# Interface mutations in a minibinder against RidA

The target is the bacterial enamine deaminase RidA.

Target sequence: MTTPSFFITPGYGTRLHDELHYSQAMRIGDRVEISGQGGWNDDLVIPESIEDEIAQAFENVERTLATAGANWGHVVHVNSYHVGGFPPVINETMARLYLHYMPDRAPIWTQLGVEALGLPTMRIEIRVTAIIA

Starting binder sequence: DREFRRALRELFRAFEALQDEQERHPGDPDSPAVQRAQQASIDAMQRSNNAAVRSPPEEAERFFRILKKAADVNDGDSDQTLQEVIAEWEAEQ

Every structure and every effect on binding described here is a computational prediction rather than a measurement.

## Binder helices 2 and 3

The first mutant is D75W, in binder helix 3, where the aspartate lies against target H74 and forms a hydrogen bond with it. The model predicts that D75W leaves the interface about as strong as before. The tryptophan keeps both interactions and also reaches target I132. There seems to be room for a large ring here, but little reward for it, and the starting design is retained.

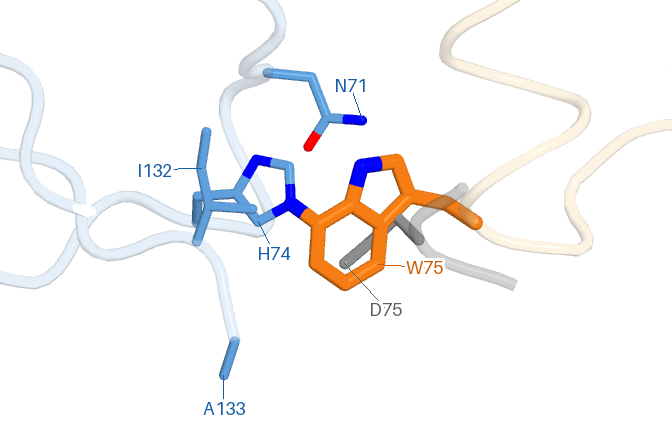
D75W near target N71, H74 and I132, with the old side chain in gray, the new one in orange and target residues in blue. Throughout, dashed lines are the polar contacts of just the one model drawn; the text follows the consensus of the predictions, so the two can differ.

M45E replaces a methionine in helix 2 that rests against target F7 and A68. The main prediction for this mutant is a much weaker interaction, and it is set aside. The binder can no longer be placed on the target with confidence, so the glutamate's contacts are unknown. A likely cause is the cost of drawing a charged carboxylate out of water and onto a nonpolar patch.

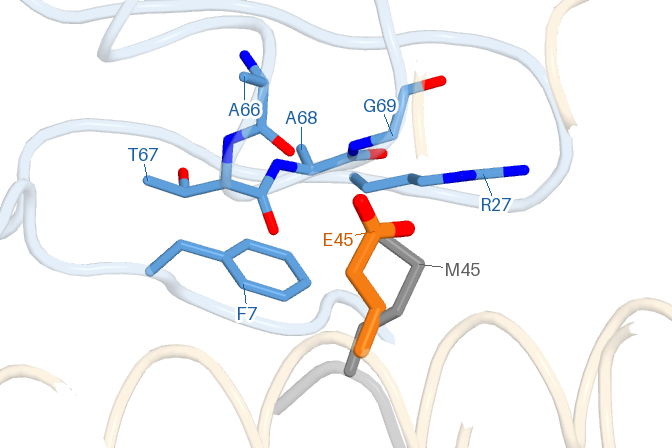
M45E laid onto the earlier design's pose, near target F7, A68 and G69.

L67Y+D75T changes two residues of helix 3: the leucine touches target T67, and the aspartate bonds to target H74. The computed result is greatly improved binding, and this mutant becomes the best design so far. The tyrosine keeps the contact with target T67 and adds a hydrogen bond to its backbone, while the threonine stays against target H74 without bonding to it. Nearby, binder F64, K68 and A71 gain contacts with target T67, A66 and G69, respectively, although binder A60 leaves target P10. Helix 3 may therefore be better seated, but the gain cannot be assigned to either mutation alone.

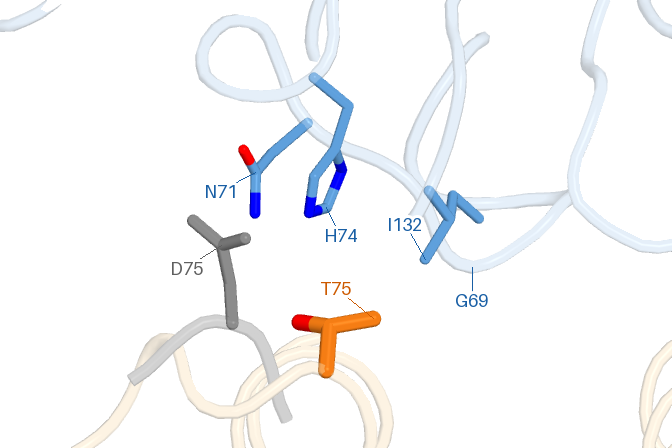
D75T near target G69, N71, H74 and I132.

On this new background, Q38I+Q46N alters two glutamines in helix 2. Binder Q38 hydrogen-bonds to target D30, while Q46 lies across target S5 and F7 and bonds to the backbone of F6. The model predicts a much weaker interface, and the pair is dropped. No reliable arrangement of the complex emerges. Isoleucine has no side-chain hydrogen-bonding group, and asparagine may be too short to reach the target backbone, so either change could contribute.

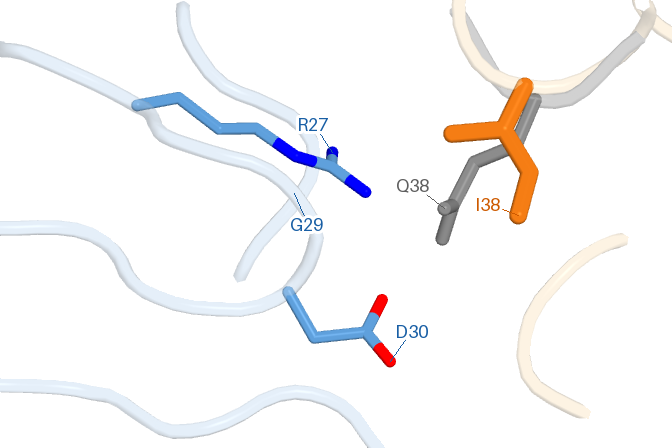
Q38I laid onto the earlier design's pose, near target R27, G29 and D30.

## The surface around target P10 and the binder loop

F64R+D77N replaces a helix 3 phenylalanine that touches target P10, R63, A66 and T67, together with a loop aspartate that hydrogen-bonds to target N71 and H74. The expected effect is a weaker interaction, so the mutant is not kept. Neither new residue holds a stable contact. Binder K68 also draws away from target E62 and A66, although binder M45 picks up target F7. Arginine is plausibly a poor substitute for the aromatic ring, particularly beside the positive charge of target R63.

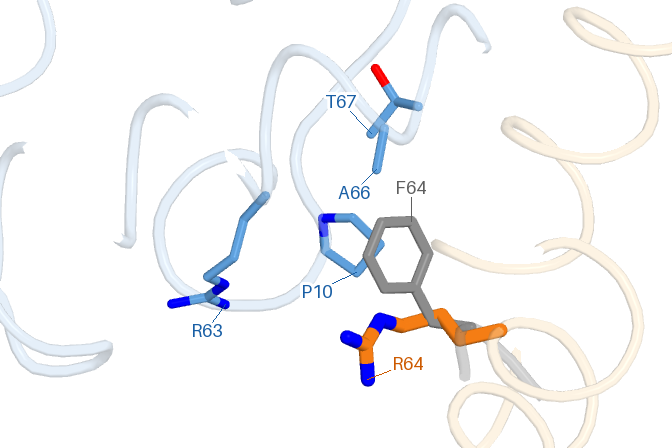
F64R near target P10, R63, A66 and T67.

A52I enlarges a helix 2 alanine that has no consistent contact with the target. The calculation gives improved binding, and A52I joins L67Y+D75T in the best design so far. The isoleucine reaches target P10, while target G69 now meets binder M45 in place of binder A71. The larger hydrophobic side chain probably fills a gap beside the proline ring that alanine is too small to span.

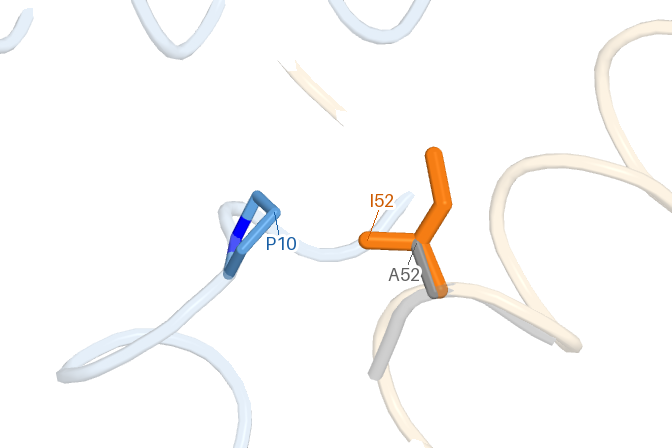
A52I beside target P10.

N49D+V53F changes the same stretch of helix 2. Binder N49 touches target F7 and hydrogen-bonds to the backbone of I8, and binder V53 sits against target I8 and P10. According to the model, the pair greatly weakens the interface, and it is discarded. The modelled complex is too uncertain to supply contacts. Aspartate lacks the amide that lets asparagine donate a hydrogen bond, and phenylalanine may crowd the space that valine fills, but these possibilities cannot be separated.

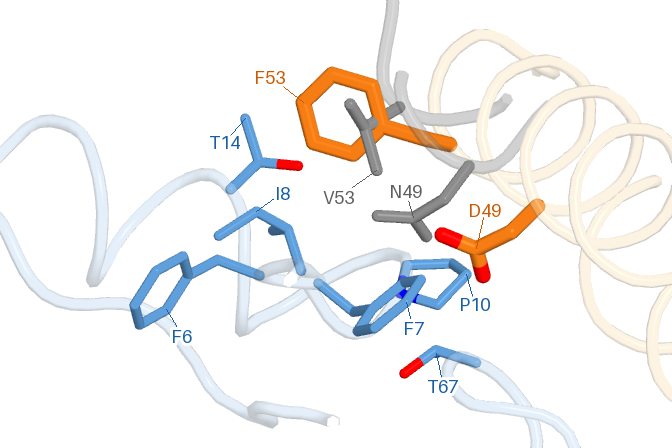
N49D+V53F near target F7, I8, P10 and T14.

D77N, now on its own, removes the charge from the loop residue that bonds to target N71 and H74. The prediction here is an essentially unchanged interaction, and the aspartate stays. The asparagine only grazes its former partners, binder M45 shifts from target G69 to F7, and binder K68 loses its salt bridge to target E62. Neither that bridge nor the loop's hydrogen bonds appear essential. The result also points to F64R as the likelier source of the loss in F64R+D77N.

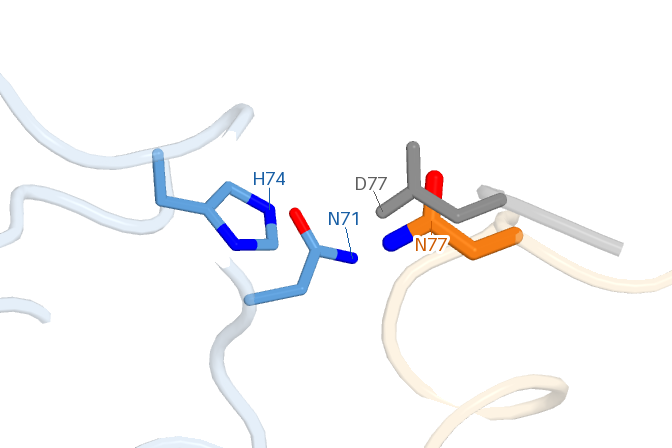
D77N near target N71 and H74.

## Helix 2 along the target strands, and the flanking polar contacts

M45Y puts an aromatic ring in place of the helix 2 methionine, which in the best design so far touches target A68 and G69. The computed outcome is impaired binding, so methionine is retained. The tyrosine contacts target F7 and G69 but loses A68. Its broad, rigid ring may fit this patch less well than a flexible aliphatic chain.

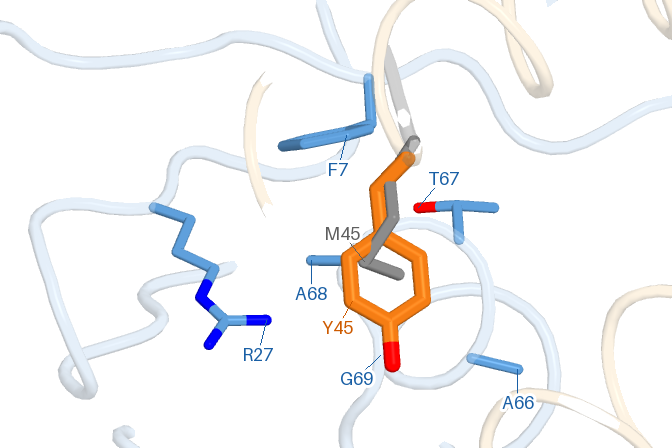
M45Y near target F7, A68 and G69.

Q38N+K68Y spans both helices. Binder Q38 touches target G29 and bonds to D30, while binder K68 lies along target E62 and A66 and forms a salt bridge with the glutamate. The model indicates a weaker interface, and neither mutation is carried forward. The asparagine still bonds to target D30 but loses G29; the tyrosine keeps target A66 and exchanges the salt bridge for a hydrogen bond. Because D77N loses the same bridge without evident cost, poorer packing at one or both sites seems a better explanation than charge alone.

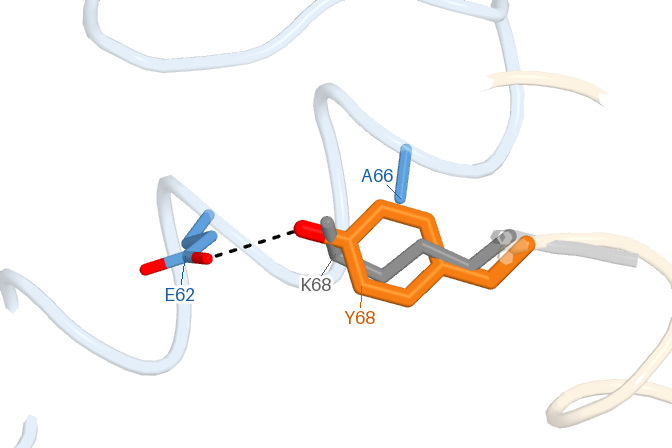
K68Y near target E62 and A66.

D43E lengthens an acidic side chain in helix 2 that only brushes target S5. Its predicted effect on the interaction is negligible, and it is not adopted. The glutamate makes glancing contact with target T3 and S5, which suggests that this position is too peripheral for the extra length to matter.

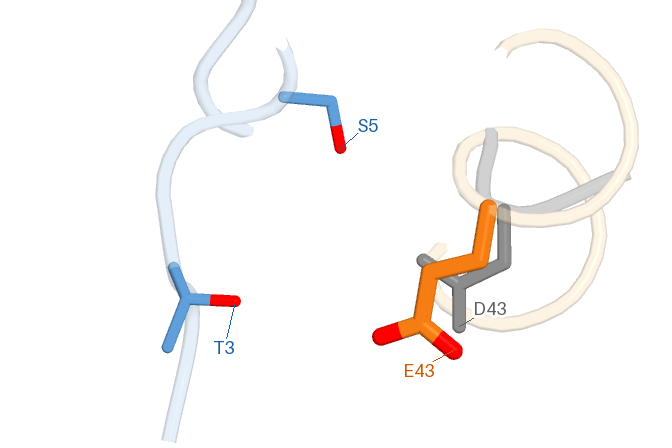
D43E near target T3 and S5.

I42R+V53M replaces two branched hydrophobic residues of helix 2. The isoleucine rests on target R27 and G29, and the valine on target I8 and P10. The calculation returns severely impaired binding, and the mutant is dropped. The arginine keeps the isoleucine's partners but brings a positive charge close to target R27, while the methionine loses target P10. Binder Q38 also loses its bond to target D30, and binder Q46 its packing against target S5 and F7. Charge repulsion may displace this part of the helix, although V53M could share responsibility.

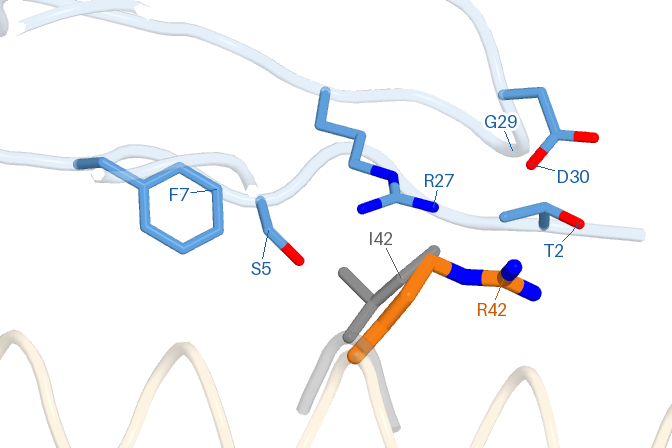
I42R near target S5, F7, R27, G29 and D30.

V53Q+D77G again changes the valine beside target I8 and P10, along with the loop aspartate bonded to target N71 and H74. In the model, this pair weakens the interface, and it is not kept. The glutamine touches only target I8, and the glycine makes no lasting contact. Since D77N is tolerated, the lost hydrophobic contact with target P10 is the more likely cause, though glycine could also loosen the binder loop.

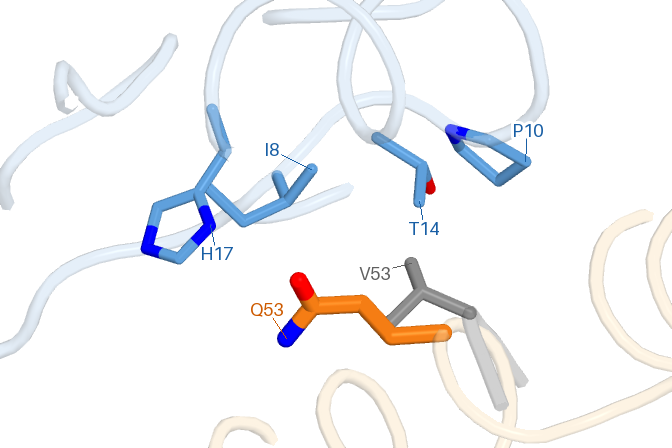
V53Q near target I8, P10, T14 and H17.

Q38E+M45L alters the helix 2 glutamine that meets target G29 and D30 and the methionine that meets target A68 and G69. The expectation for this mutant is an interaction of about the same strength, so the best design so far stands. The glutamate gives up the glutamine's contacts and places a negative charge near target D30. The leucine touches target F7 and G69, and binder A71 regains G69. Either both mutations are tolerated or one offsets the other. Set beside M45E and M45Y, the result suggests that binder position 45 suits an aliphatic side chain of moderate size.

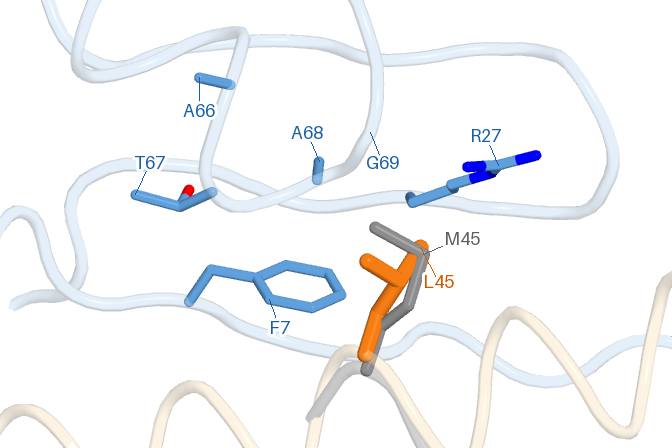
M45L near target F7, A68 and G69.

I42E+Q46M changes residues one turn apart in helix 2. Binder I42 contacts target R27 and G29, while Q46 contacts target S5 and F7 and bonds to the backbone of F6. The computed result is poorer binding, and the pair is set aside. The glutamate forms a salt bridge with target R27 but leaves G29, and the methionine preserves the glutamine's packing without its hydrogen bond. Binder Q38 loses its bond to target D30, and binder M45 its contact with target G69. The new charge pair apparently cannot make up for these losses.

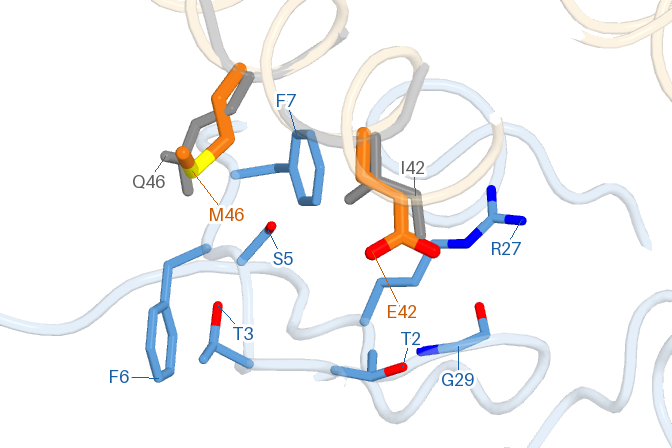
I42E+Q46M near target S5, F6, F7, R27 and G29.

## Contacts near the target's N-terminus and N71

Q39L replaces a helix 2 glutamine that lightly touches target T3 and S5. The model finds the interface about as strong as before, and the glutamine remains. The leucine makes no persistent contact, so its hydrophobic surface probably has nothing on the target to cover.

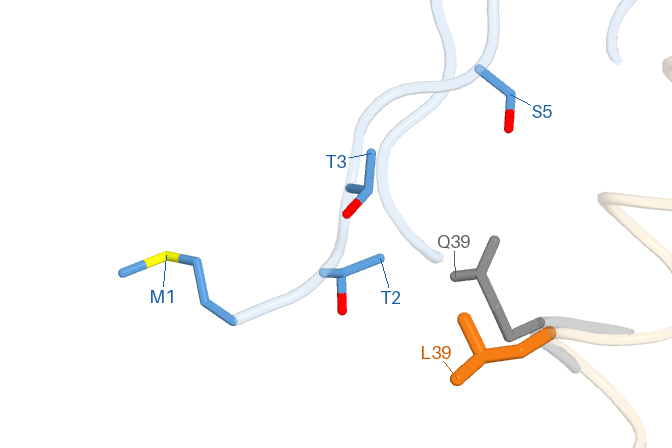
Q39L near target M1, T2, T3 and S5.

D77T places a small, neutral side chain at the loop position that bonds to target N71 and H74. The prediction is again little change in the interaction, and the mutation is not adopted. The threonine bonds to target N71 alone. Together with D77N, this suggests that the loop needs neither a negative charge here nor the bond to target H74.

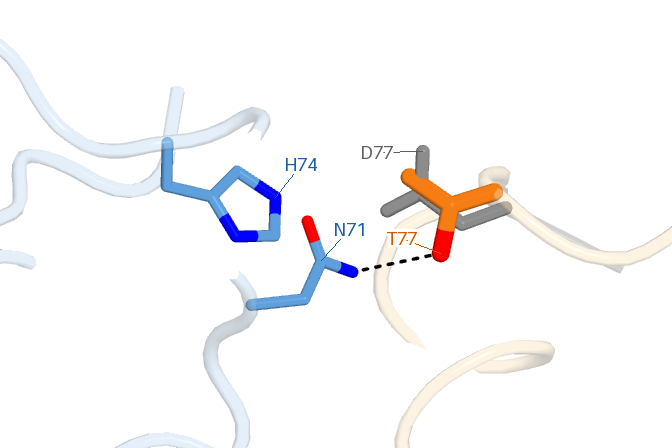
D77T near target N71 and H74.

## The interface as a whole

The best design overall carries A52I+L67Y+D75T. It is predicted to bind far better than the starting design, and its interface is modelled with confidence.

Final binder sequence: DREFRRALRELFRAFEALQDEQERHPGDPDSPAVQRAQQASIDAMQRSNNAIVRSPPEEAERFFRIYKKAADVNTGDSDQTLQEVIAEWEAEQ

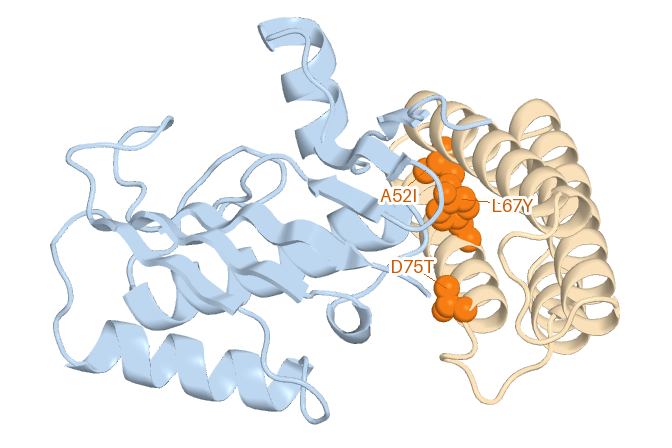
The final complex, with the target in pale blue, the binder in pale orange and the side chains that differ from the start as orange spheres.

The predictions favor a binder that surrounds target P10 with hydrophobic side chains: isoleucine at position 52, valine at 53 and phenylalanine at 64, the last also covering the target helix around A66. Further along helix 3, they favor tyrosine at 67, bonded to the backbone of target T67, in combination with threonine at 75. In helix 2, they favor an uncharged hydrophobic residue at 42, against target R27 and G29, and methionine or possibly leucine at 45. The amides of binder Q46 and N49, which bond to the backbone of target F6 and I8, also appear worth preserving. The evidence for binder positions 42, 46, 49, 53 and 64 comes only from double mutants.

The predictions argue against glutamate or tyrosine at binder position 45 and, less directly, against charge at 42, 49 or 64 and longer side chains at 53. Binder Q38 and K68 are reasonable partners for target D30 and E62, although each bond can be lost without a net predicted cost. Binder positions 39, 43 and 77 accept the single mutations examined with little predicted effect. Overall, the modelled surface of RidA appears to reward well-fitted nonpolar side chains and hydrogen bonds to its backbone more than salt bridges.